The target was ribosomal RNA large subunit methyltransferase J from Pseudomonadota.

Target sequence: MNYRHAFHAGNFADVHKHLVLLSLLERLQRKPKPLFYLDTHAGRGMYDLRGEAASRSGEWRHGIGRLMDLHPANEDLCRYLDAVRAVQTVPREPPARYPGSPLLAAGQLRAEDRIVLVEKQIQEAQALEEAVGRRRGLAVVCGDGYAAMKTYLPPRENRGLVMIDPPYESDGEFAGAQQALQAGLRRWPNGMFALWYPIKATPEAARLRAGLQGSGLRKLLRVELHLHPTDSPLRLNGSGLIIANPPWQFDTQILPALQDAAAALTLEAAVEPPRGIGTAATDARPASPGHHPSAVVEWLAGE

Starting minibinder sequence: DEEQYRRLLAALERYVDKTTPAEIDYVDLLFLSLADLEIPGALPFVRNLIATRKMPPEARKYAQDFVENNKEVLAEKAAAQ

In silico complex, binder last:
């Protein structure tokens, strides 16, 4: 059994990605015309949070596990949490399952919307087919997500979303994701794209942002969630999205939802040391992980 | 990589006996990050922490979970070396 993709389900990066994903789809659906959704790296659809991989990793305890009891006023965050609750079998217990982007998108998109979900690994694609079920206008493609962008873009629909969320498990994937976004926008200049990237103690996220900023592309919105200092030794310090051609005023609209999520994902109120407040911050590590939570929403290029 | 591994070990040495909820939470994240590296030497290191360090019950559980959840993978990695 391949546990690698299941290790991270429901972590704070998934919270970030899926909150933004559903918020983008909601904005697109304010118009009645059919939408096109392409997920280039879809995954298996449903993840078991009580299985061996998720139990070994435990990352969901620091992600969705902190949010399941919330009833926020923010509509974007509420929509995301309702979607996660909808896949649970017992609502009073800790979450047992986590929906990947394919299930979240399929659950929100309408019968007239077209959905293409791409997964390279045959066993993952088969699991995805089982998870999403048969649905008119939904296709699971076992293949290369970037090749699928060449096949499906520009779509016959006027509006839609391309989700680019590669695993970042091999060298060159940051450059590959940047190249894929640029190629997608050449084929569909007014299409909406969301490119996910991890934020770790490496220069790769900064290089990706700089490369896109210098590319000549316009209407690129940086949407990031930072839970830990960027230079911390943790596996993941933040979660980033670049959104091309975002909805009108999305920058001001999504920020409160991200701020609410950041606050809920941290133990900041419980982090303050009882003593040594006036001393040097040599022991500031007790204030981590929640010591530096922030949401970053800013234009890389032209709004 | 090797630098991240050393930093994780050093942070565990420093924090494993701390008692505030935020510190215990950070220790859990350190163990999870250590597990992701799949470095065989992490197993005896964590077993030594369990054997020699005073830990709050939650941190002790996280250390024991690390051993139980990773012992087979790390044994396989050690044999392949």
């Amino acid at each position: 059994m391949n546990y690698r993709h299941a290790f991270h389900a429901g972590n704070f990066a998934d919270v970030h990605k899926h909150l933004v994903l559903l918020s983008l789809l909601e904005r697109l659906q304010r118009k009645p015309k059919p939408l096109f959704y392409l997920d280039t790296h879809a995954g298996r659809g449903m993840y078991d949070l009580r299985g061996e991989a998720a139990s070994r990793s435990g990352e969901w305890r620091h992600g969705i596990g902190r949010l399941m009891d919330l009833h926020p006023a923010n509509e974007d965050l509420c929509r995301y949490l309702d979607a996660v609750r909808a896949v649970q079998t017992v609502p009073r217990e800790p979450p047992a399952r986590y929906p990947g982007s394919p299930l979240l998108a399929a659950g929100q998109l309408r019968a007239e919307d077209r959905i293409v979900l791409v997964e390279k690994q045959i066993q993952e694609a088969q699991a995805l087919e089982e998870a999403v079920g048969r649905r008119r206008g939904l296709a699971v493609v076992c293949g290369d997500g970037y090749a699928a962008m060449k096949t499906y873009l520009p779509p016959r629909e006027n509006r839609g979303l391309v989700m680019i969320d590669p695993p970042y498990e091999s060298d060159g994937e940051f450059a590959g994701a940047q190249q894929a976004l640029q190629a997608g926008l050449r084929r569909w200049p007014n299409g909406m794209f969301a490119l996910w990237y991890p934020i770790k103690a490496t220069p790769e996220a900064a290089r990706l942002r700089a490369g896109l900023q210098g590319s000549g592309l316009r209407k690129l919105l940086r949407v990031e969630l930072h839970l830990h200092p960027t230079d911390s030794p943790l596996r993941l310090n933040g979660s980033g999205l670049i959104i091309a051609n975002p909805p009108w005023q999305f920058d001001t609209q999504i920020l409160p939802a991200l701020q609410d999520a950041a606050a809920a994902l941290t133990l900041e109120a419980a982090v303050e040391p009882p003593r040594g407040i006036g001393t040097a911050a040599t022991d500031a590590r007790p204030a981590s992980p929640g010591h530096h939570p922030s949401a970053v929403v800013e234009w890389l290029a032209g709004e | 990589d090797e630098e991240q591994y050393r930093r994780l070990l050093a942070a565990l040495e420093r924090y494993v006996d701390k008692t505030t909820p935020a510190e215990i939470d950070y220790v859990d994240l350190l163990f999870l990050s250590l597990a992701d590296l799949e470095i065989p030497g992490a197993l005896p290191f964590v077993r030594n922490l369990i054997a020699t360090r005073k830990m709050p019950p939650e941190a002790r559980k996280y250390a024991q979970d690390f051993v139980e959840n990773n012992k087979e993978v790390l044994a396989e990695k050690a044999a392949a070396q």

Every structure and every effect on binding described here was computed, not measured in an experiment.

## Mutant 1: Q4Y

Q4, in the binder's first helix, lay against target P233 and hydrogen-bonded to its backbone. With Q4Y, predicted affinity was far lower than for the starting design, which remained the baseline.

The tyrosine still touched P233 but lost the hydrogen bond. The binder shifted, gaining contacts along helix 1 while losing some on helix 2, including the salt bridge from its D28 to target R61. Accommodating the bulky ring probably pulled helix 2 out of position.

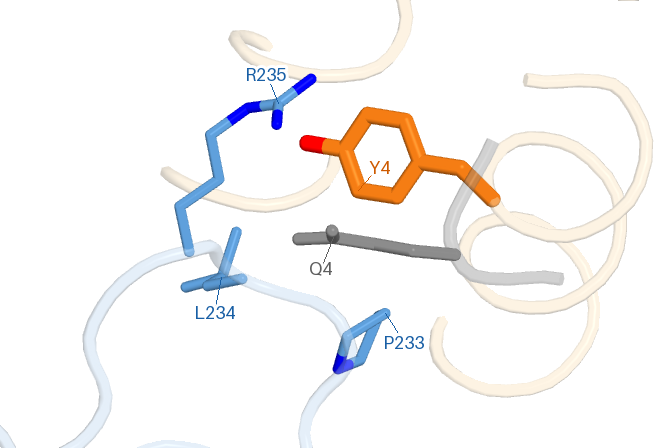
Q4Y near target P233, L234 and R235, with the old side chain in gray, the new one in orange and target residues in blue. Dashes in these pictures mark polar contacts in a single prediction; some don't hold up in repeat predictions, and the text doesn't count them.

## Mutant 2: Q4A

Q4A cut the same glutamine, the partner of target P233, back to a methyl group. The mutant ranked about level with the baseline and was not kept. Alanine made no stable target contact, so the glutamine's hydrogen bond appeared dispensable, and tyrosine's bulk was the likelier cause of the earlier loss.

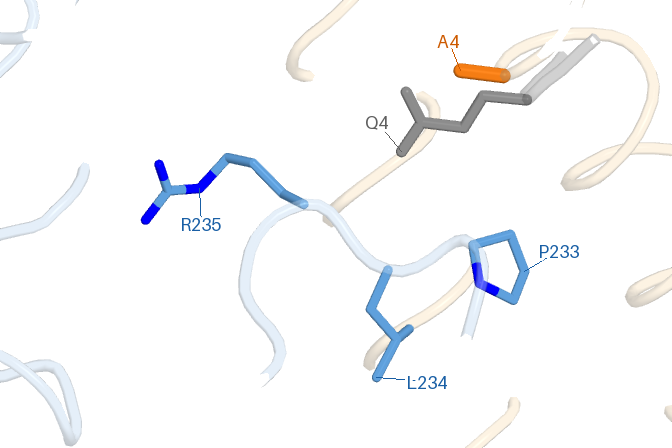
Q4A beside target P233, L234 and R235.

## Mutant 3: Q4M and D36Q

Q4M replaced the glutamine at target P233, while D36Q neutralized a helix 2 aspartate resting against target R235. The modelled interaction got weaker, and both were discarded.

In a shifted pose, M4 touched target A201 and P233 without a hydrogen bond, and Q36 stayed against R235. Either the hydrophobic methionine or the loss of negative charge near an arginine could have been responsible.

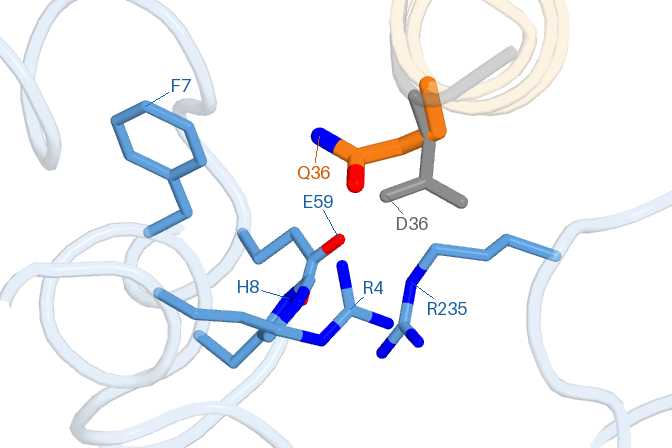
D36Q with target R235, E59 and H8.

## Mutant 4: L32W and D36S

L32W enlarged a helix 2 leucine that lay across target S57, G58 and E59, and D36S shortened the aspartate beside target R235. This pair was far inferior by the score and was dropped.

The binder moved, with W32 meeting target S57, G58 and R61, and S36 holding no consistent contact. Tryptophan may have been too large to sit so close to the target's backbone, although its effect could not be separated from that of D36S.

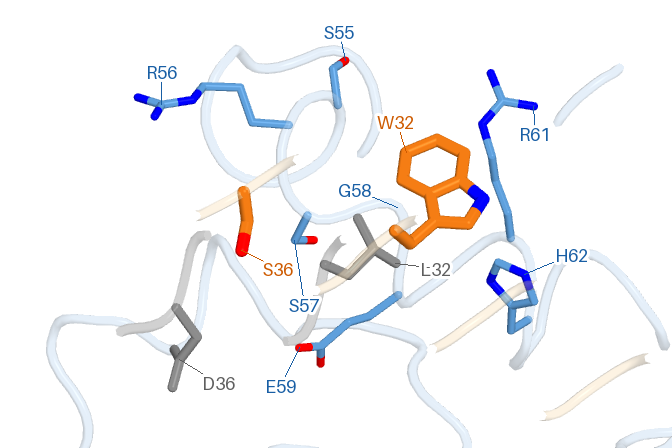
L32W and D36S, with target S57, G58, E59 and R61.

## Mutant 5: V46T and V73I

V46T altered a helix 3 residue with no regular target contact, and V73I altered a helix 4 residue that only grazed target R56. Predicted affinity was essentially unchanged, so the baseline stood.

T46 remained off the interface and I73 at its edge, which probably explained the tolerance. A new contact between binder Y15 and target P289 brought no evident benefit.

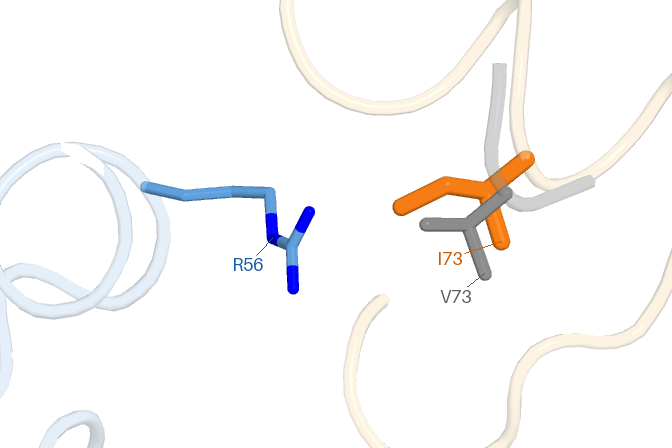
V73I next to target R56.

## Mutant 6: D25K

D25, in helix 2, formed a salt bridge with target R66, hydrogen-bonded to target H62, and lay against both H62 and L267. D25K reversed its charge. The mutant ranked lower and was set aside.

In the shifted complex, lysine hydrogen-bonded to the backbone of target L265 but placed its positive charge near R66. Exchanging attraction for repulsion was a likely part of the cost.

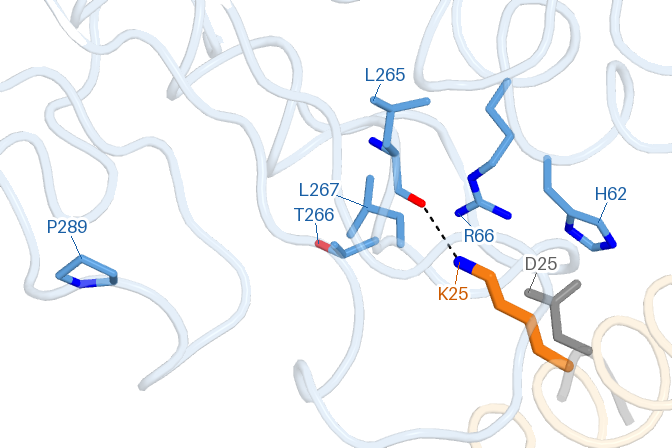
D25K among target H62, R66, L265 and L267.

## Mutant 7: D25Q and S33M

D25Q removed the charge facing target R66. S33M replaced a helix 2 serine that sat against target L234 and R235 and hydrogen-bonded to the R235 backbone. The modelled interaction became much weaker, and neither mutation was retained.

Q25 hydrogen-bonded to R66 and the target L265 backbone but could not form a salt bridge. M33 kept the serine's neighbors without its hydrogen bond. The binder also moved, separating its D28 from target R61. Both sites had lost a polar interaction, so either could have contributed.

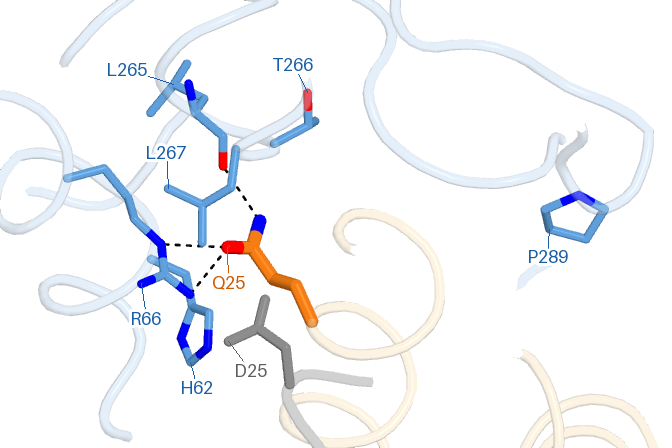
D25Q with target H62, R66 and L265.

## Mutant 8: S33D

S33D put a negative charge in place of the serine beside target L234 and R235. Predicted affinity was much lower, and serine stayed.

The aspartate preserved those contacts, including the backbone hydrogen bond, but lay close to target E59, and the pose changed. A nearby arginine can make an acid look attractive, yet here repulsion from E59, perhaps with the added size, seemed to dominate.

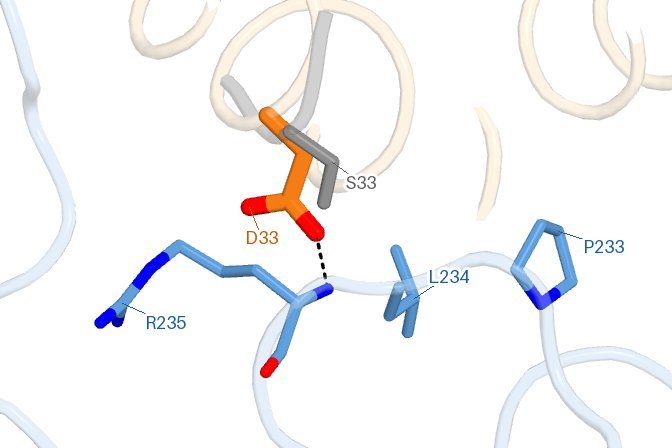
S33D beside target P233, L234 and R235.

## Mutant 9: Y15H and D28F

Y15H changed a helix 1 tyrosine that leaned on target R285 and P286. D28F replaced the helix 2 aspartate that formed a salt bridge with target R61 and a hydrogen bond with target H62. By the score, the mutant was comparable to the baseline, which was kept.

H15 only brushed target V271 and E272, while F28 spread over target S57, G58, E59 and H62. In the altered pose, binder D36 gained a salt bridge with target R235. The new contacts may have offset the lost ones, or one mutation may have masked the other.

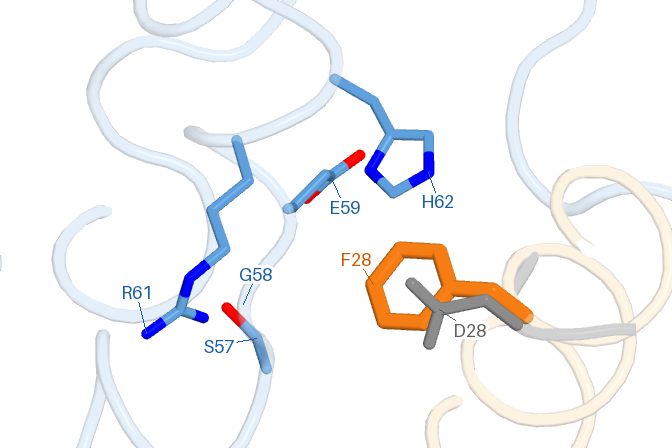
D28F with target S57, G58, E59, R61 and H62.

## Mutant 10: D25Q

D25Q now came alone, replacing the aspartate that engaged target H62, R66 and L267. It ranked lower and was not adopted.

Glutamine again hydrogen-bonded to R66 and the target L265 backbone, and the binder again shifted and lost the salt bridge at its D28. Neutral hydrogen bonds apparently could not replace the aspartate's interactions. The larger drop in mutant 7 suggested that S33M had done additional harm there.

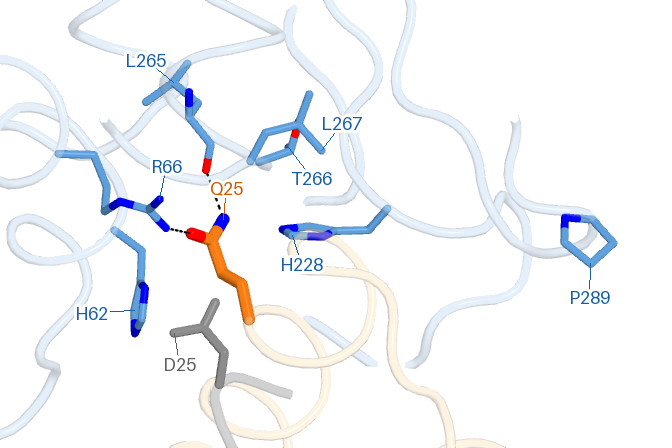
D25Q near target H62, R66, L265 and L267.

## Mutant 11: Q4L and A22G

Q4L replaced the glutamine bonded to target P233, and A22G removed a helix 2 methyl group that skimmed target L267, S288 and P289. The pair was inferior by the score, leaving the baseline unchanged.

L4 touched P233 without a hydrogen bond, and G22 had only marginal contact with target V271. Leucine may have suited position 4 poorly, but glycine also tends to destabilize helices, so the cause remained open.

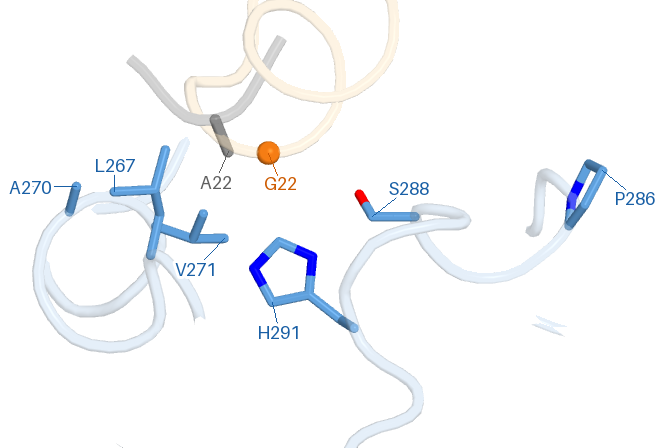
A22G with target L267, V271 and S288.

## Mutant 12: Y15Q

Y15Q exchanged the ring lying against target R285 and P286 for a flexible polar side chain. Predicted affinity was higher, and this mutant became the baseline.

Q15 itself had no persistent target contact. Elsewhere, binder Y26 gained a hydrogen bond to target S232, and binder D25 lost contact with target L267. These changes did not clearly explain the gain, though they suggested that the contacts of Y15 had been expendable.

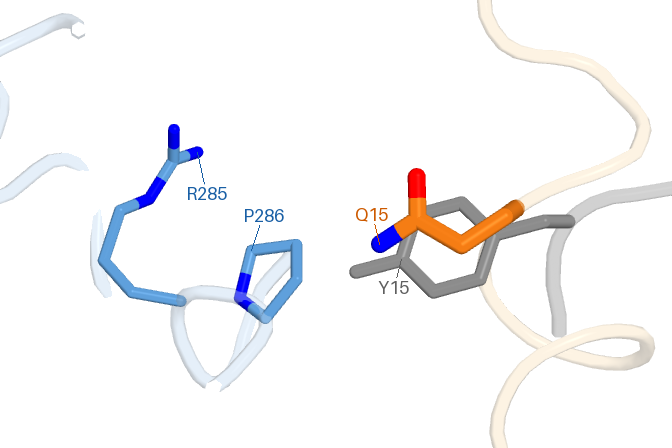
Y15Q near target R285 and P286.

## Mutant 13: Q4M and V73Q

In the Y15Q baseline, binder Q4 hydrogen-bonded to the backbone of target P233 and L234, and binder V73 rested on target R56. Adding Q4M and V73Q weakened the modelled interaction, so neither was carried forward.

M4 traded its hydrogen bonds for packing against target A201 and P233, while Q73 hydrogen-bonded to R56. The result was consistent with large hydrophobic residues fitting poorly at position 4, although Q4M again came with a second mutation.

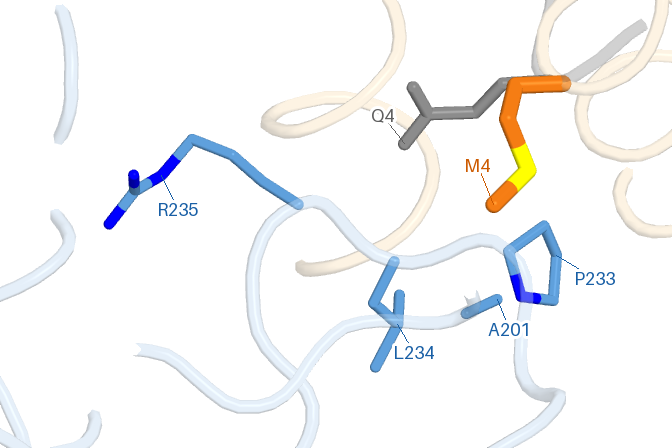
Q4M with target A201, P233 and L234.

## Mutant 14: L29Q and L32I

In helix 2, L29Q replaced a leucine touching target H62 and L234, and L32I reshaped the leucine over target S57, G58 and E59. The mutant ranked below the baseline and was discarded.

Both residues kept their partners, and Q29 added a hydrogen bond to target H228, so the contacts alone did not account for the loss. Burying a polar amide may have cost more than that bond returned, or the beta-branched isoleucine may have suited the helix less well.

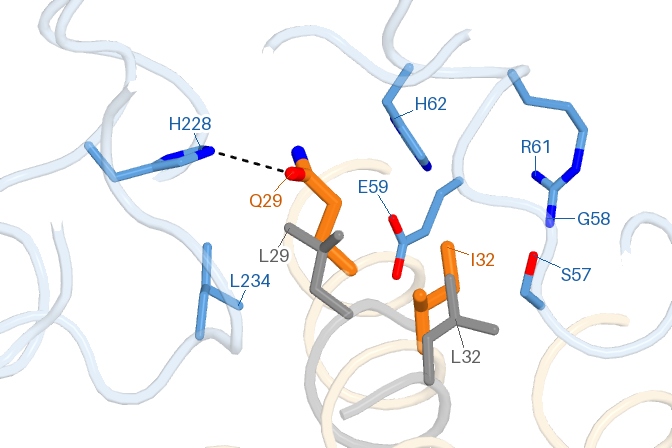
L29Q and L32I among target S57, G58, E59, H62, H228 and L234.

## Mutant 15: R7F and S33E

R7F replaced a helix 1 arginine that touched target P233 and hydrogen-bonded to the target D231 backbone. S33E replaced the serine bonded to the target R235 backbone. The mutant was far inferior by the score and was rejected.

The binder could not be placed reliably, leaving no new contacts to interpret. By analogy with S33D, glutamate may have been repelled by target E59, but losing the arginine could also have mattered.

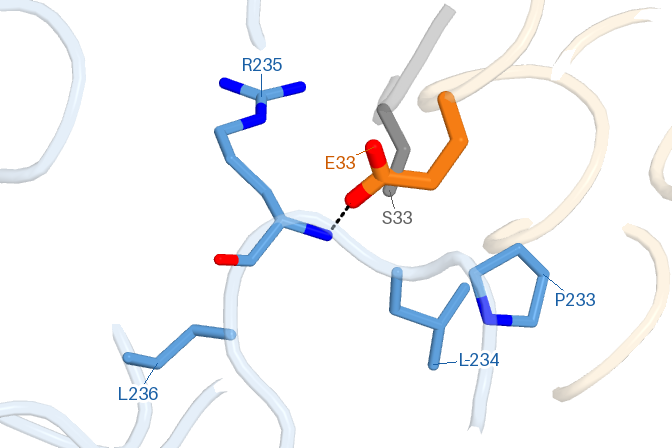
S33E with target P233, L234, R235 and L236.

## Mutant 16: Y26L and L30M

Y26L replaced a helix 2 tyrosine that hydrogen-bonded to target S232 and touched target L234 and S288. L30M changed the leucine one turn along, also against L234. The modelled interaction got stronger, and both mutations joined Y15Q in the baseline.

The binder repositioned, with L26 nestled against target L267, A269, A270 and V271, and M30 only lightly touching L234 and V271. Binder Q15 now hydrogen-bonded to the backbone of target A270 and E272, and binder R14 to that of E272. Meanwhile, binder L29 and L32 left target L234 and G58, respectively. Leucine's fit to the nonpolar patch and the new hydrogen bonds plausibly drove the gain, but neither mutation was tested alone.

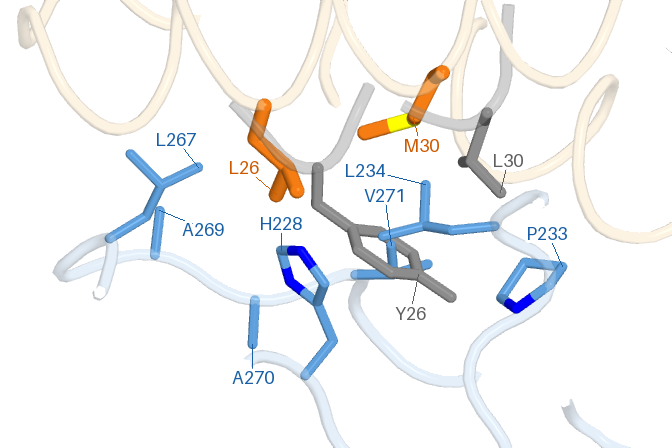
Y26L and L30M with target L234, L267, A269, A270 and V271.

## Mutant 17: D25E

D25E added a methylene group to the acid that paired with target R66 and lay against target H62 and L267. Predicted affinity was lower than for the new baseline, so aspartate was retained.

Glutamate kept those contacts, and binder L26 and L29 picked up target L234. However, binder R14 and Q15 lost their hydrogen bonds to the target backbone. The longer side chain may have preserved the local salt bridge at the expense of the fit along helix 1.

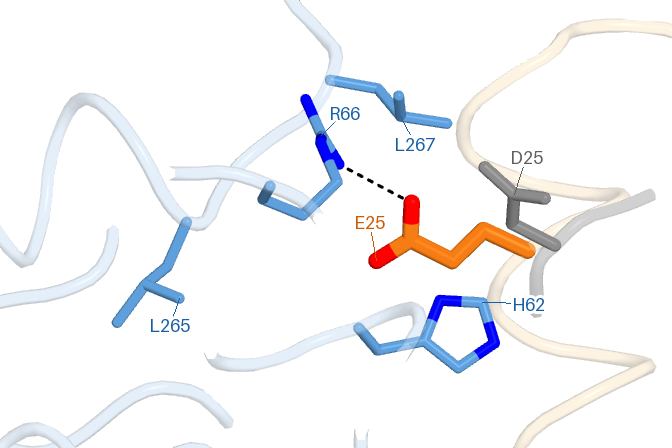
D25E among target H62, R66, L265 and L267.

## What the predictions favored

The best design was mutant 16, which carried Y15Q, Y26L and L30M. It ranked higher than the starting design, and its interface was predicted with confidence.

Final sequence: DEEQYRRLLAALERQVDKTTPAEIDLVDLMFLSLADLEIPGALPFVRNLIATRKMPPEARKYAQDFVENNKEVLAEKAAAQ

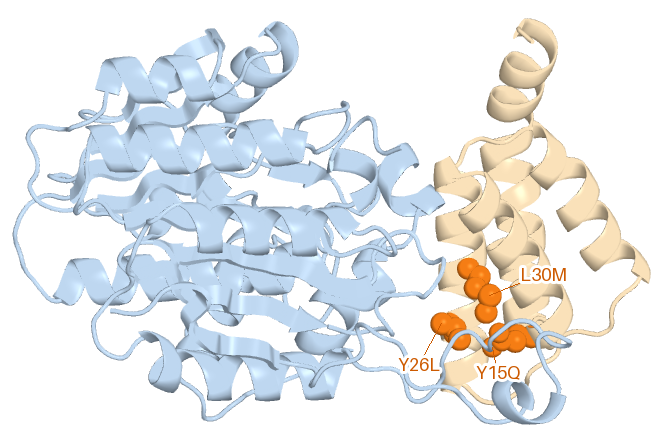
The final complex, with the target in pale blue, the binder in pale orange and the side chains changed by Y15Q, Y26L and L30M as orange spheres.

Binder helix 2 carried much of the modelled interface. The predictions favored aspartate at position 25, facing target R66, where both charge and length seemed to matter: lysine, glutamine and glutamate all ranked lower. At position 33, they favored a small, neutral serine bonded to the target R235 backbone. Leucine at 26, accompanied by methionine at 30, suited the target's nonpolar residues from L267 to V271. Binder L29, L32 and D36 were best left alone, though they were changed only in double mutants. Binder D28 engaged target R61 and H62, but phenylalanine was tolerated there alongside Y15H.

On helix 1, binder Q4, R7 and L8 gathered around target P233, while R14 and Q15 reached the target backbone around E272. Glutamine was favored over tyrosine at 15, and alanine was tolerated at 4.

The predictions argued most clearly against tyrosine at binder position 4, aspartate at 33 and replacing D25. With less certainty, since the evidence came from paired mutations, they also disfavored other large hydrophobic residues at 4, longer side chains at 33, a polar residue at 29 and tryptophan at 32.